# Fitting a small helical binder to an aromatic amidase surface

A surface rich in aromatic and aliphatic side chains, interrupted by a few charges, poses a double problem: a partner must match its nonpolar contours while accommodating the polar groups it covers. Here that surface belongs to a nicotinamidase-related amidase from Pseudomonadota, and the partner is a 69-residue minibinder. All structures and effects on binding are computed, not measured.

Target sequence: MIELLKGFPSNVVAIACHGNVSRQDYDDVLIPAVEKALQSHDKVRMLYEVAPDFTGYDAGAAWEDFKTGMVHFTKWDRIAVITDIEWIAGAVKIFGVFLPSSVRVYPLAEAAQARLWITQAP

Starting binder: PFPAMAQVAIKIIKKVKKAGIKDEKEQEKEIKKLIKEMLSDVIDEDDEEDRFYIEDFTKIVLYAIKQSQ

Here is the predicted structure of the unmutated complex.
Amino acid sequence: MIELLKGFPSNVVAIACHGNVSRQDYDDVLIPAVEKALQSHDKVRMLYEVAPDFTGYDAGAAWEDFKTGMVHFTKWDRIAVITDIEWIAGAVKIFGVFLPSSVRVYPLAEAAQARLWITQAP
Amino acid sequence: PFPAMAQVAIKIIKKVKKAGIKDEKEQEKEIKKLIKEMLSDVIDEDDEEDRFYIEDFTKIVLYAIKQSQ
């Protein structure tokens, strides 16, 4: 399940992943939120929290995740991934090399620092 | 983005290493084959954009293999 987080500026898409995350979760929550933010902004930011109750992704979610990142390749300004899961943190750092945006990974204990950074003026 | 696709990347890296493939061109061929096999239900190979994204993901996985050597 993807939860859309409230209380962020309109150029920030903020979400938390809970339990199993499906293709439908991307199609219904994440992708529409990114598209809405791009209607009003040339560049957008993502705060992506992997909650403690997260269990995994299905293959459709994996492909939609990659395609969403790449189709908006030049539109990402900042991406913050919040996770204690080491394989996610490592892979996001590697994948971030291939984006022109600033990508950071934060542990769950530092979620406040992630929120400060993702809302910070350029 | 990318935490979900990282799960697929890790599985591919393990399979390439287990197969003992060291040559970069052979690694590239095997990675593309594995992407198509593992994601066959969600990839449309007739779609130009999906073919482009397969190439992009392949480059990322190759980079990850080099970093782990």

Each trial alters the current lead, initially the starting binder, and substitutions carry forward only when they improve on it.

## 1. F2W and I10V

Binder Phe2 lies against target Phe66, Gly69, Met70, Phe95 and Leu99, with a backbone hydrogen bond to Asp65; binder Ile10 touches target Trp87. If F2W and I10V are introduced, the target is predicted to find an essentially unchanged partner, so the lead stands. Trp2 keeps the old contacts and also packs against Asp65, while Val10 only grazes target Ala91. The site apparently has room for a larger ring.

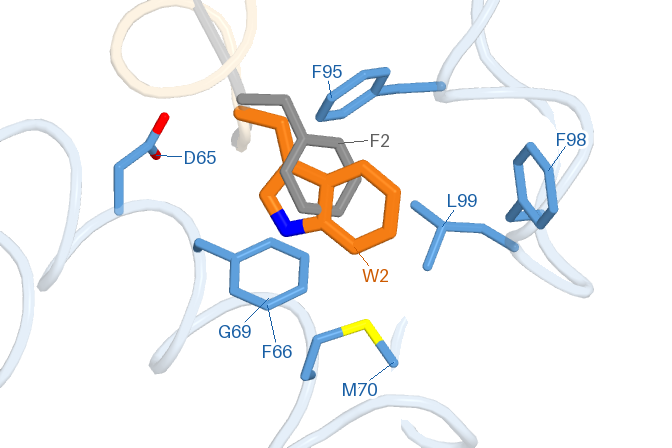
F2W with target Asp65, Phe66, Met70 and Phe95, showing the old side chain in gray, the new in orange and target residues in blue. Here and below, any dashes link polar atoms that lie close in one sampled model; only those that persist from model to model count as bonds in the text.

## 2. P1Y and D50I

Binder Pro1 nestles among target Met46, Gly69, Trp76 and Ile79, while binder Asp50 touches target Trp63 and forms a salt bridge with Lys67. The predicted consequence of P1Y with D50I is weakened binding. No reliable pose emerges, so crowding at the terminus and loss of the charge pair remain conjectures.

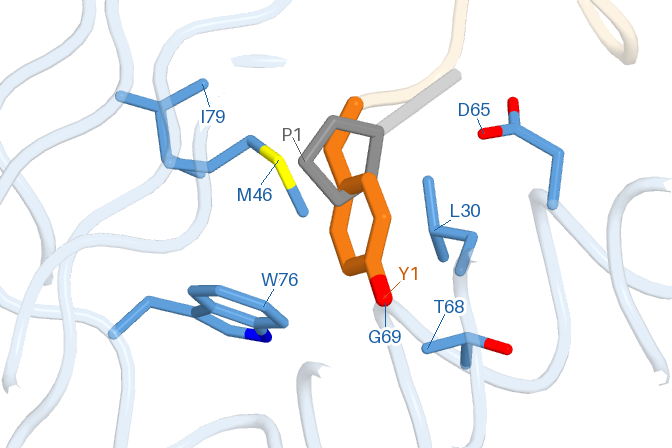
P1Y with target Met46, Gly69, Trp76 and Ile79.

## 3. P1Q and I54L

P1Q replaces the same proline, and I54L alters a helix 3 contact with target Trp63. This form is predicted to perform worse than the current lead. Both new side chains merely brush the target, and binder Leu39 loses Trp63. Flexible, polar glutamine may fill the nonpolar recess poorly, though either substitution could be responsible.

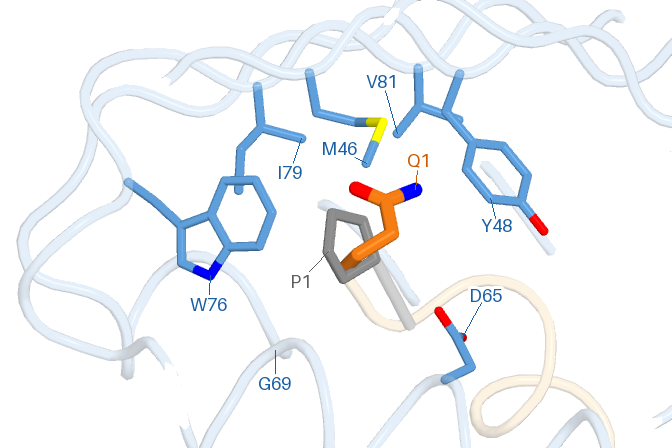
P1Q with target Met46, Tyr48, Asp65 and Ile79.

## 4. L39V and Y53H

Binder Leu39, in helix 2, meets target Ala59 and Trp63; binder Tyr53, in helix 3, covers target Trp63, Phe66, Lys67 and Met70. With L39V and Y53H, the target is expected to find a looser partner. The complex cannot be modelled confidently, but both substitutions remove nonpolar surface near Trp63, a plausible cost.

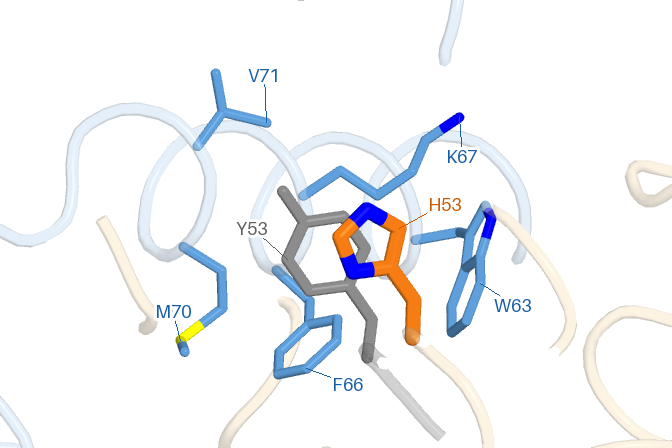
Y53H with target Trp63, Phe66, Lys67 and Met70.

## 5. P1A and F2E

P1A and F2E alter the binder's first two residues, which span the target from Met46 and Trp76 to Phe66 and Phe95. The computed consequence is greatly weakened binding. No dependable geometry is available. Burying a carboxylate among nonpolar groups is probably costly, and alanine may add to the loss.

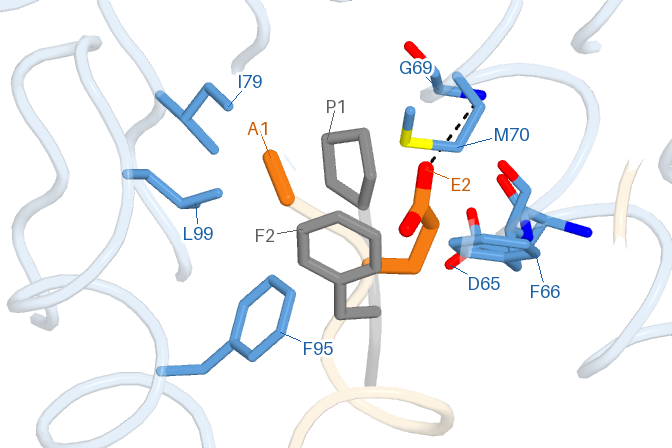
F2E and P1A with target Phe66, Met70, Ile79 and Phe95.

## 6. Q7P and Y53L

Binder Gln7, early in helix 1, hydrogen-bonds to the backbone of target Tyr57 and touches Trp87; binder Tyr53 covers the target patch around Phe66. With Q7P and Y53L, the binder is predicted to perform far better than the current lead, which it replaces.

Pro7 retains Trp87 without the hydrogen bond, and Leu53 keeps the tyrosine's partners. Binder Met5 loses its backbone bond to target Asp65, and binder Ala9 leaves target Phe95. These contacts do not explain the gain. Proline may stiffen the helix's first turn, or leucine may fit more closely, but neither is tested alone.

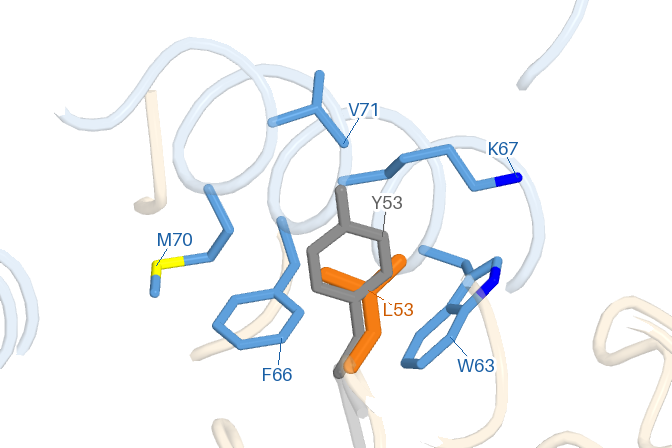
Y53L with target Trp63, Phe66, Lys67 and Met70.

## 7. E49P

Binder Glu49, in helix 3, rests against target Val71. If E49P is engineered in, the target is predicted to find a looser partner. Pro49 makes no lasting contact, suggesting that its short ring cannot reach the valine.

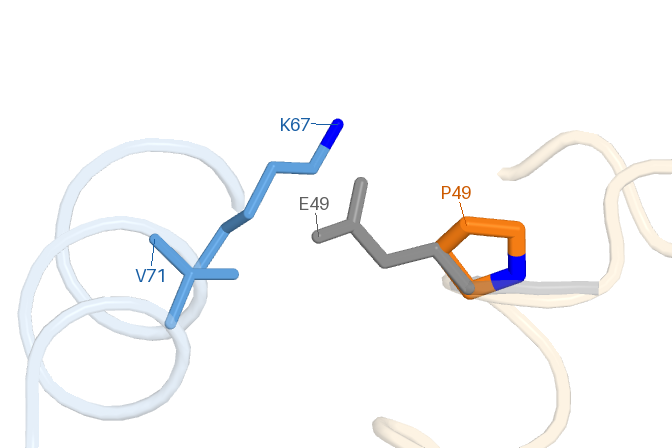
E49P with target Lys67 and Val71.

## 8. I35L and E49M

Binder Ile35, in helix 2, has no stable target contact, while Glu49 touches target Val71. The modelled consequence of I35L with E49M is strengthened binding, and both enter the lead. Leu35 reaches target Trp63, and Met49 keeps Val71. Target Phe95 regains binder Ala9 but loses binder Phe57, and binder Tyr63 leaves target Ile94. A long, uncharged side chain plausibly suits valine better than glutamate does, although the credit cannot be divided.

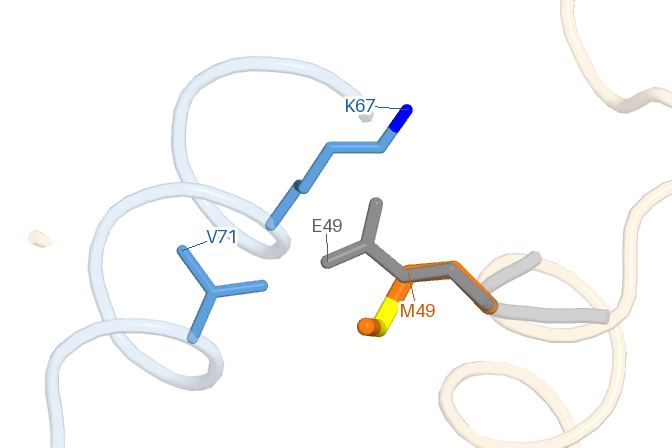
E49M with target Lys67 and Val71.

## 9. L35Y

L35Y replaces the binder leucine that now reaches target Trp63. This form is computed to perform far worse than the current lead. Tyr35 finds no steady partner, and Trp63 also loses its packing with binder Leu39 and its hydrogen bond with binder Asp50. The bulky phenol seems to unsettle the cluster around the indole.

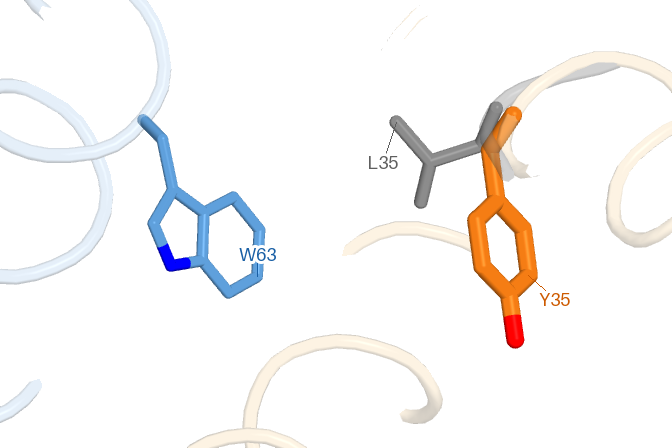
L35Y with target Trp63.

## 10. K14R and D56P

Binder Lys14 makes no persistent contact, and binder Asp56 touches target Met70. Given K14R and D56P, the target is expected to find much the same partner, and neither is retained. Arg14 stays unengaged, while Pro56 keeps Met70, suggesting that the acid is dispensable. Binder Leu35 loses target Trp63, perhaps offset by new contacts with target Ala61 and Ile94.

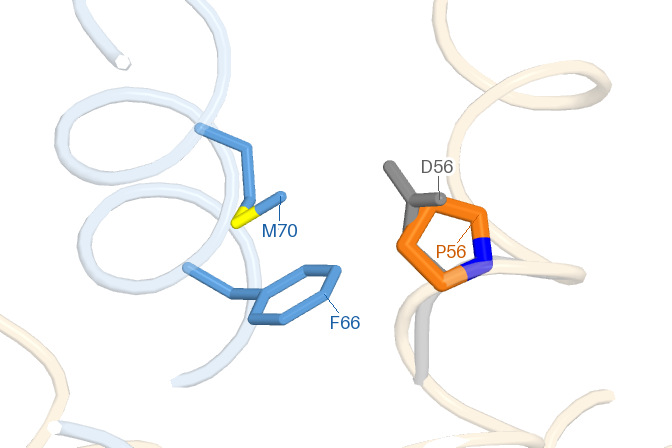
D56P with target Phe66 and Met70.

## 11. F2Y

F2Y adds a hydroxyl to the binder ring lying among target Phe66, Gly69, Met70, Phe95 and Leu99. The predicted consequence is weakened binding. Tyr2 keeps the backbone bond to target Asp65 and most of the packing, but loses Gly69. Since tryptophan appears tolerated, an awkwardly placed hydroxyl is a likelier cause than size alone.

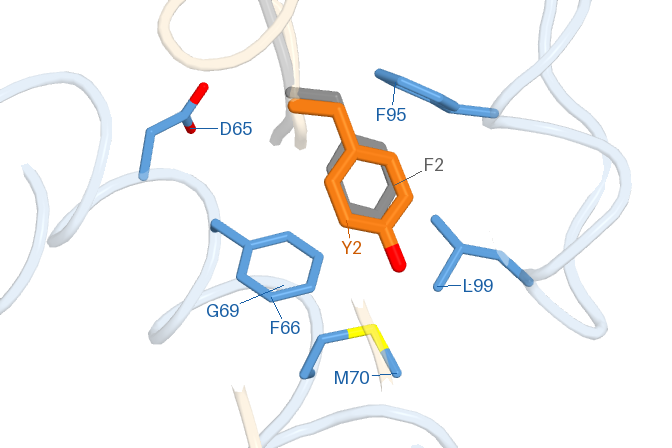
F2Y with target Phe66, Gly69, Met70 and Leu99.

## 12. A4K

Binder Ala4 sits against target Tyr57 and Asp65, with a backbone hydrogen bond to the latter. The A4K form is predicted to fare worse than the current lead. Lys4 adds hydrogen bonds to target Tyr26, Tyr48 and Tyr57, yet binder Pro1 loses target Met46, Gly69 and Trp76. The new bonds apparently fail to repay the cost of burying a charge and disturbing the terminus.

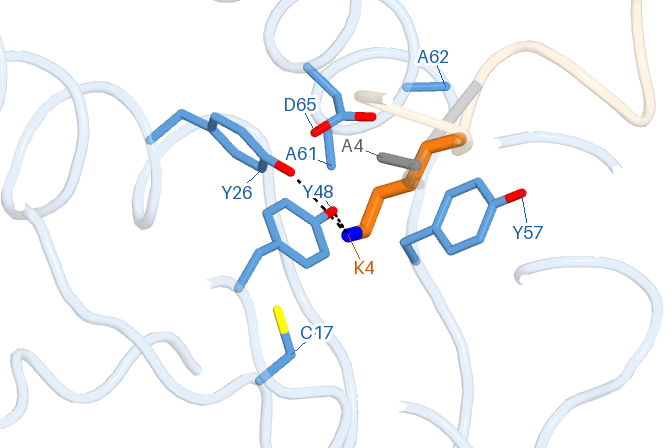
A4K with target Tyr26, Tyr48, Tyr57 and Asp65.

## 13. F2T

F2T removes the binder's ring from the target pocket around Phe66 and Phe95. With this substitution, the target is predicted to find a far looser partner. Thr2 preserves the backbone bond but no longer reaches target Gly69, Met70 or Leu99, and binder Pro3, Ala9 and Ile10 also shed contacts. Filling this pocket probably helps seat the neighbouring segment.

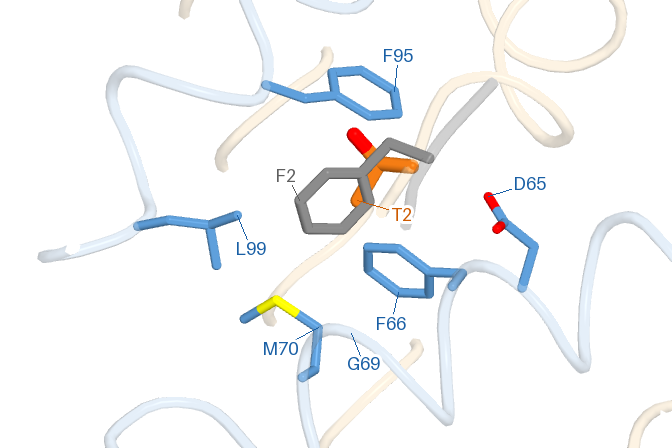
F2T with target Phe66, Met70, Phe95 and Leu99.

## 14. V8M and I43Y

Binder Val8 skims target Ala62, and binder Ile43, in a loop, leans on target Trp63. The computed consequence of V8M with I43Y is greatly weakened binding. Met8 reaches target Ala59, but Tyr43 scarcely meets Trp63, which loses binder Met5 and Leu35 while gaining Ile54. Added bulk may distort this cluster, though either substitution could be the cause.

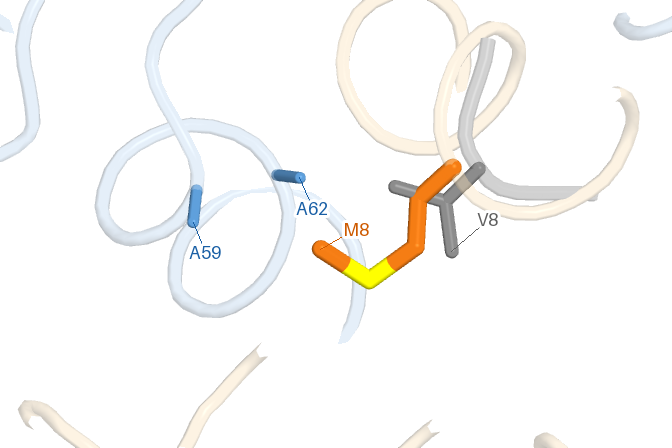
V8M with target Ala59 and Ala62.

## 15. L39F

Binder Leu39 contacts target Ala59 and Trp63. The L39F form is predicted to outperform the current lead, and takes its place. Phe39 keeps both partners and adds target Ala62. Binder Met5 recovers its backbone bond to target Asp65, while binder Ala6 trades target Trp87 for Ala91 and Phe95, and some other helix 1 contacts lapse. The small target alanines probably leave room for a broad nonpolar ring.

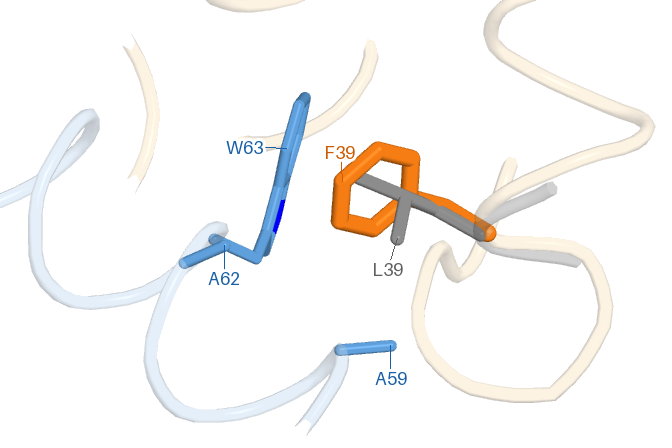
L39F with target Ala59, Ala62 and Trp63.

## 16. A6G and Q67M

Binder Ala6 fits against target Ala91 and Phe95, whereas binder Gln67 has no regular partner. If A6G and Q67M are introduced, the target is expected to find a looser partner. Gly6 hardly reaches Ala91, binder Met5 loses its backbone bond, and binder Pro7 leaves target Ile88 and Ala91. Met67 remains unengaged, so glycine's missing methyl and greater flexibility are the likelier, though unproven, causes.

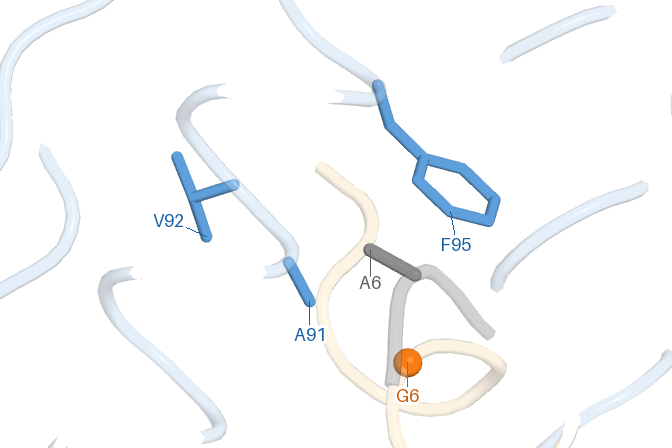
A6G with target Ala91, Val92 and Phe95.

## What this target wants

The best design comes from trial 15 and carries Q7P, I35L, L39F, E49M and Y53L. Its interface is modelled with confidence, and its predicted binding is far better than that of the starting binder.

Final binder: PFPAMAPVAIKIIKKVKKAGIKDEKEQEKEIKKLLKEMFSDVIDEDDEMDRFLIEDFTKIVLYAIKQSQ

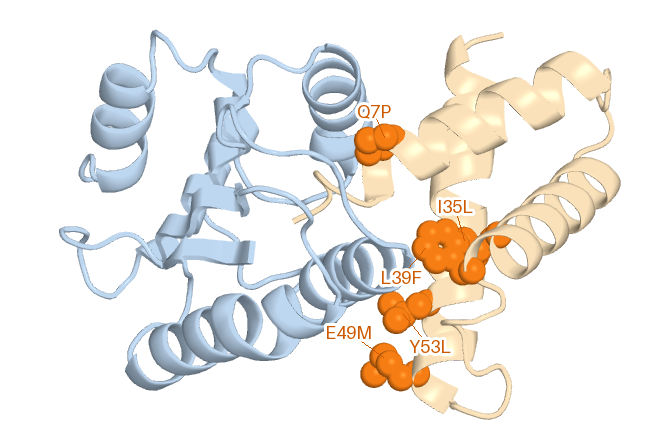
The final complex, with the target in pale blue, the binder in pale orange and side chains that differ from the start as orange spheres.

At the binder's N terminus, the predictions favor proline at position 1, a large hydrophobic ring at 2, and alanine at 4 and 6, with backbone hydrogen bonds serving target Asp65. Around target Trp63, they favor a nonpolar collar of binder Leu35, Phe39, Ile43 and Leu53, with Asp50 as a hydrogen-bond partner. Binder Pro7 beside target Trp87 and binder Met49 beside target Val71 cover the edges. Of the retained substitutions, only L39F is shown to help on its own.

The predictions disfavor small, charged or hydroxyl-bearing residues at binder position 2, lysine at 4, tyrosine at 35 and proline at 49. Paired trials also caution against replacing Pro1, and against glycine at 6 or tyrosine at 43. Overall, they favor close nonpolar packing over extra hydrogen bonds that disturb it.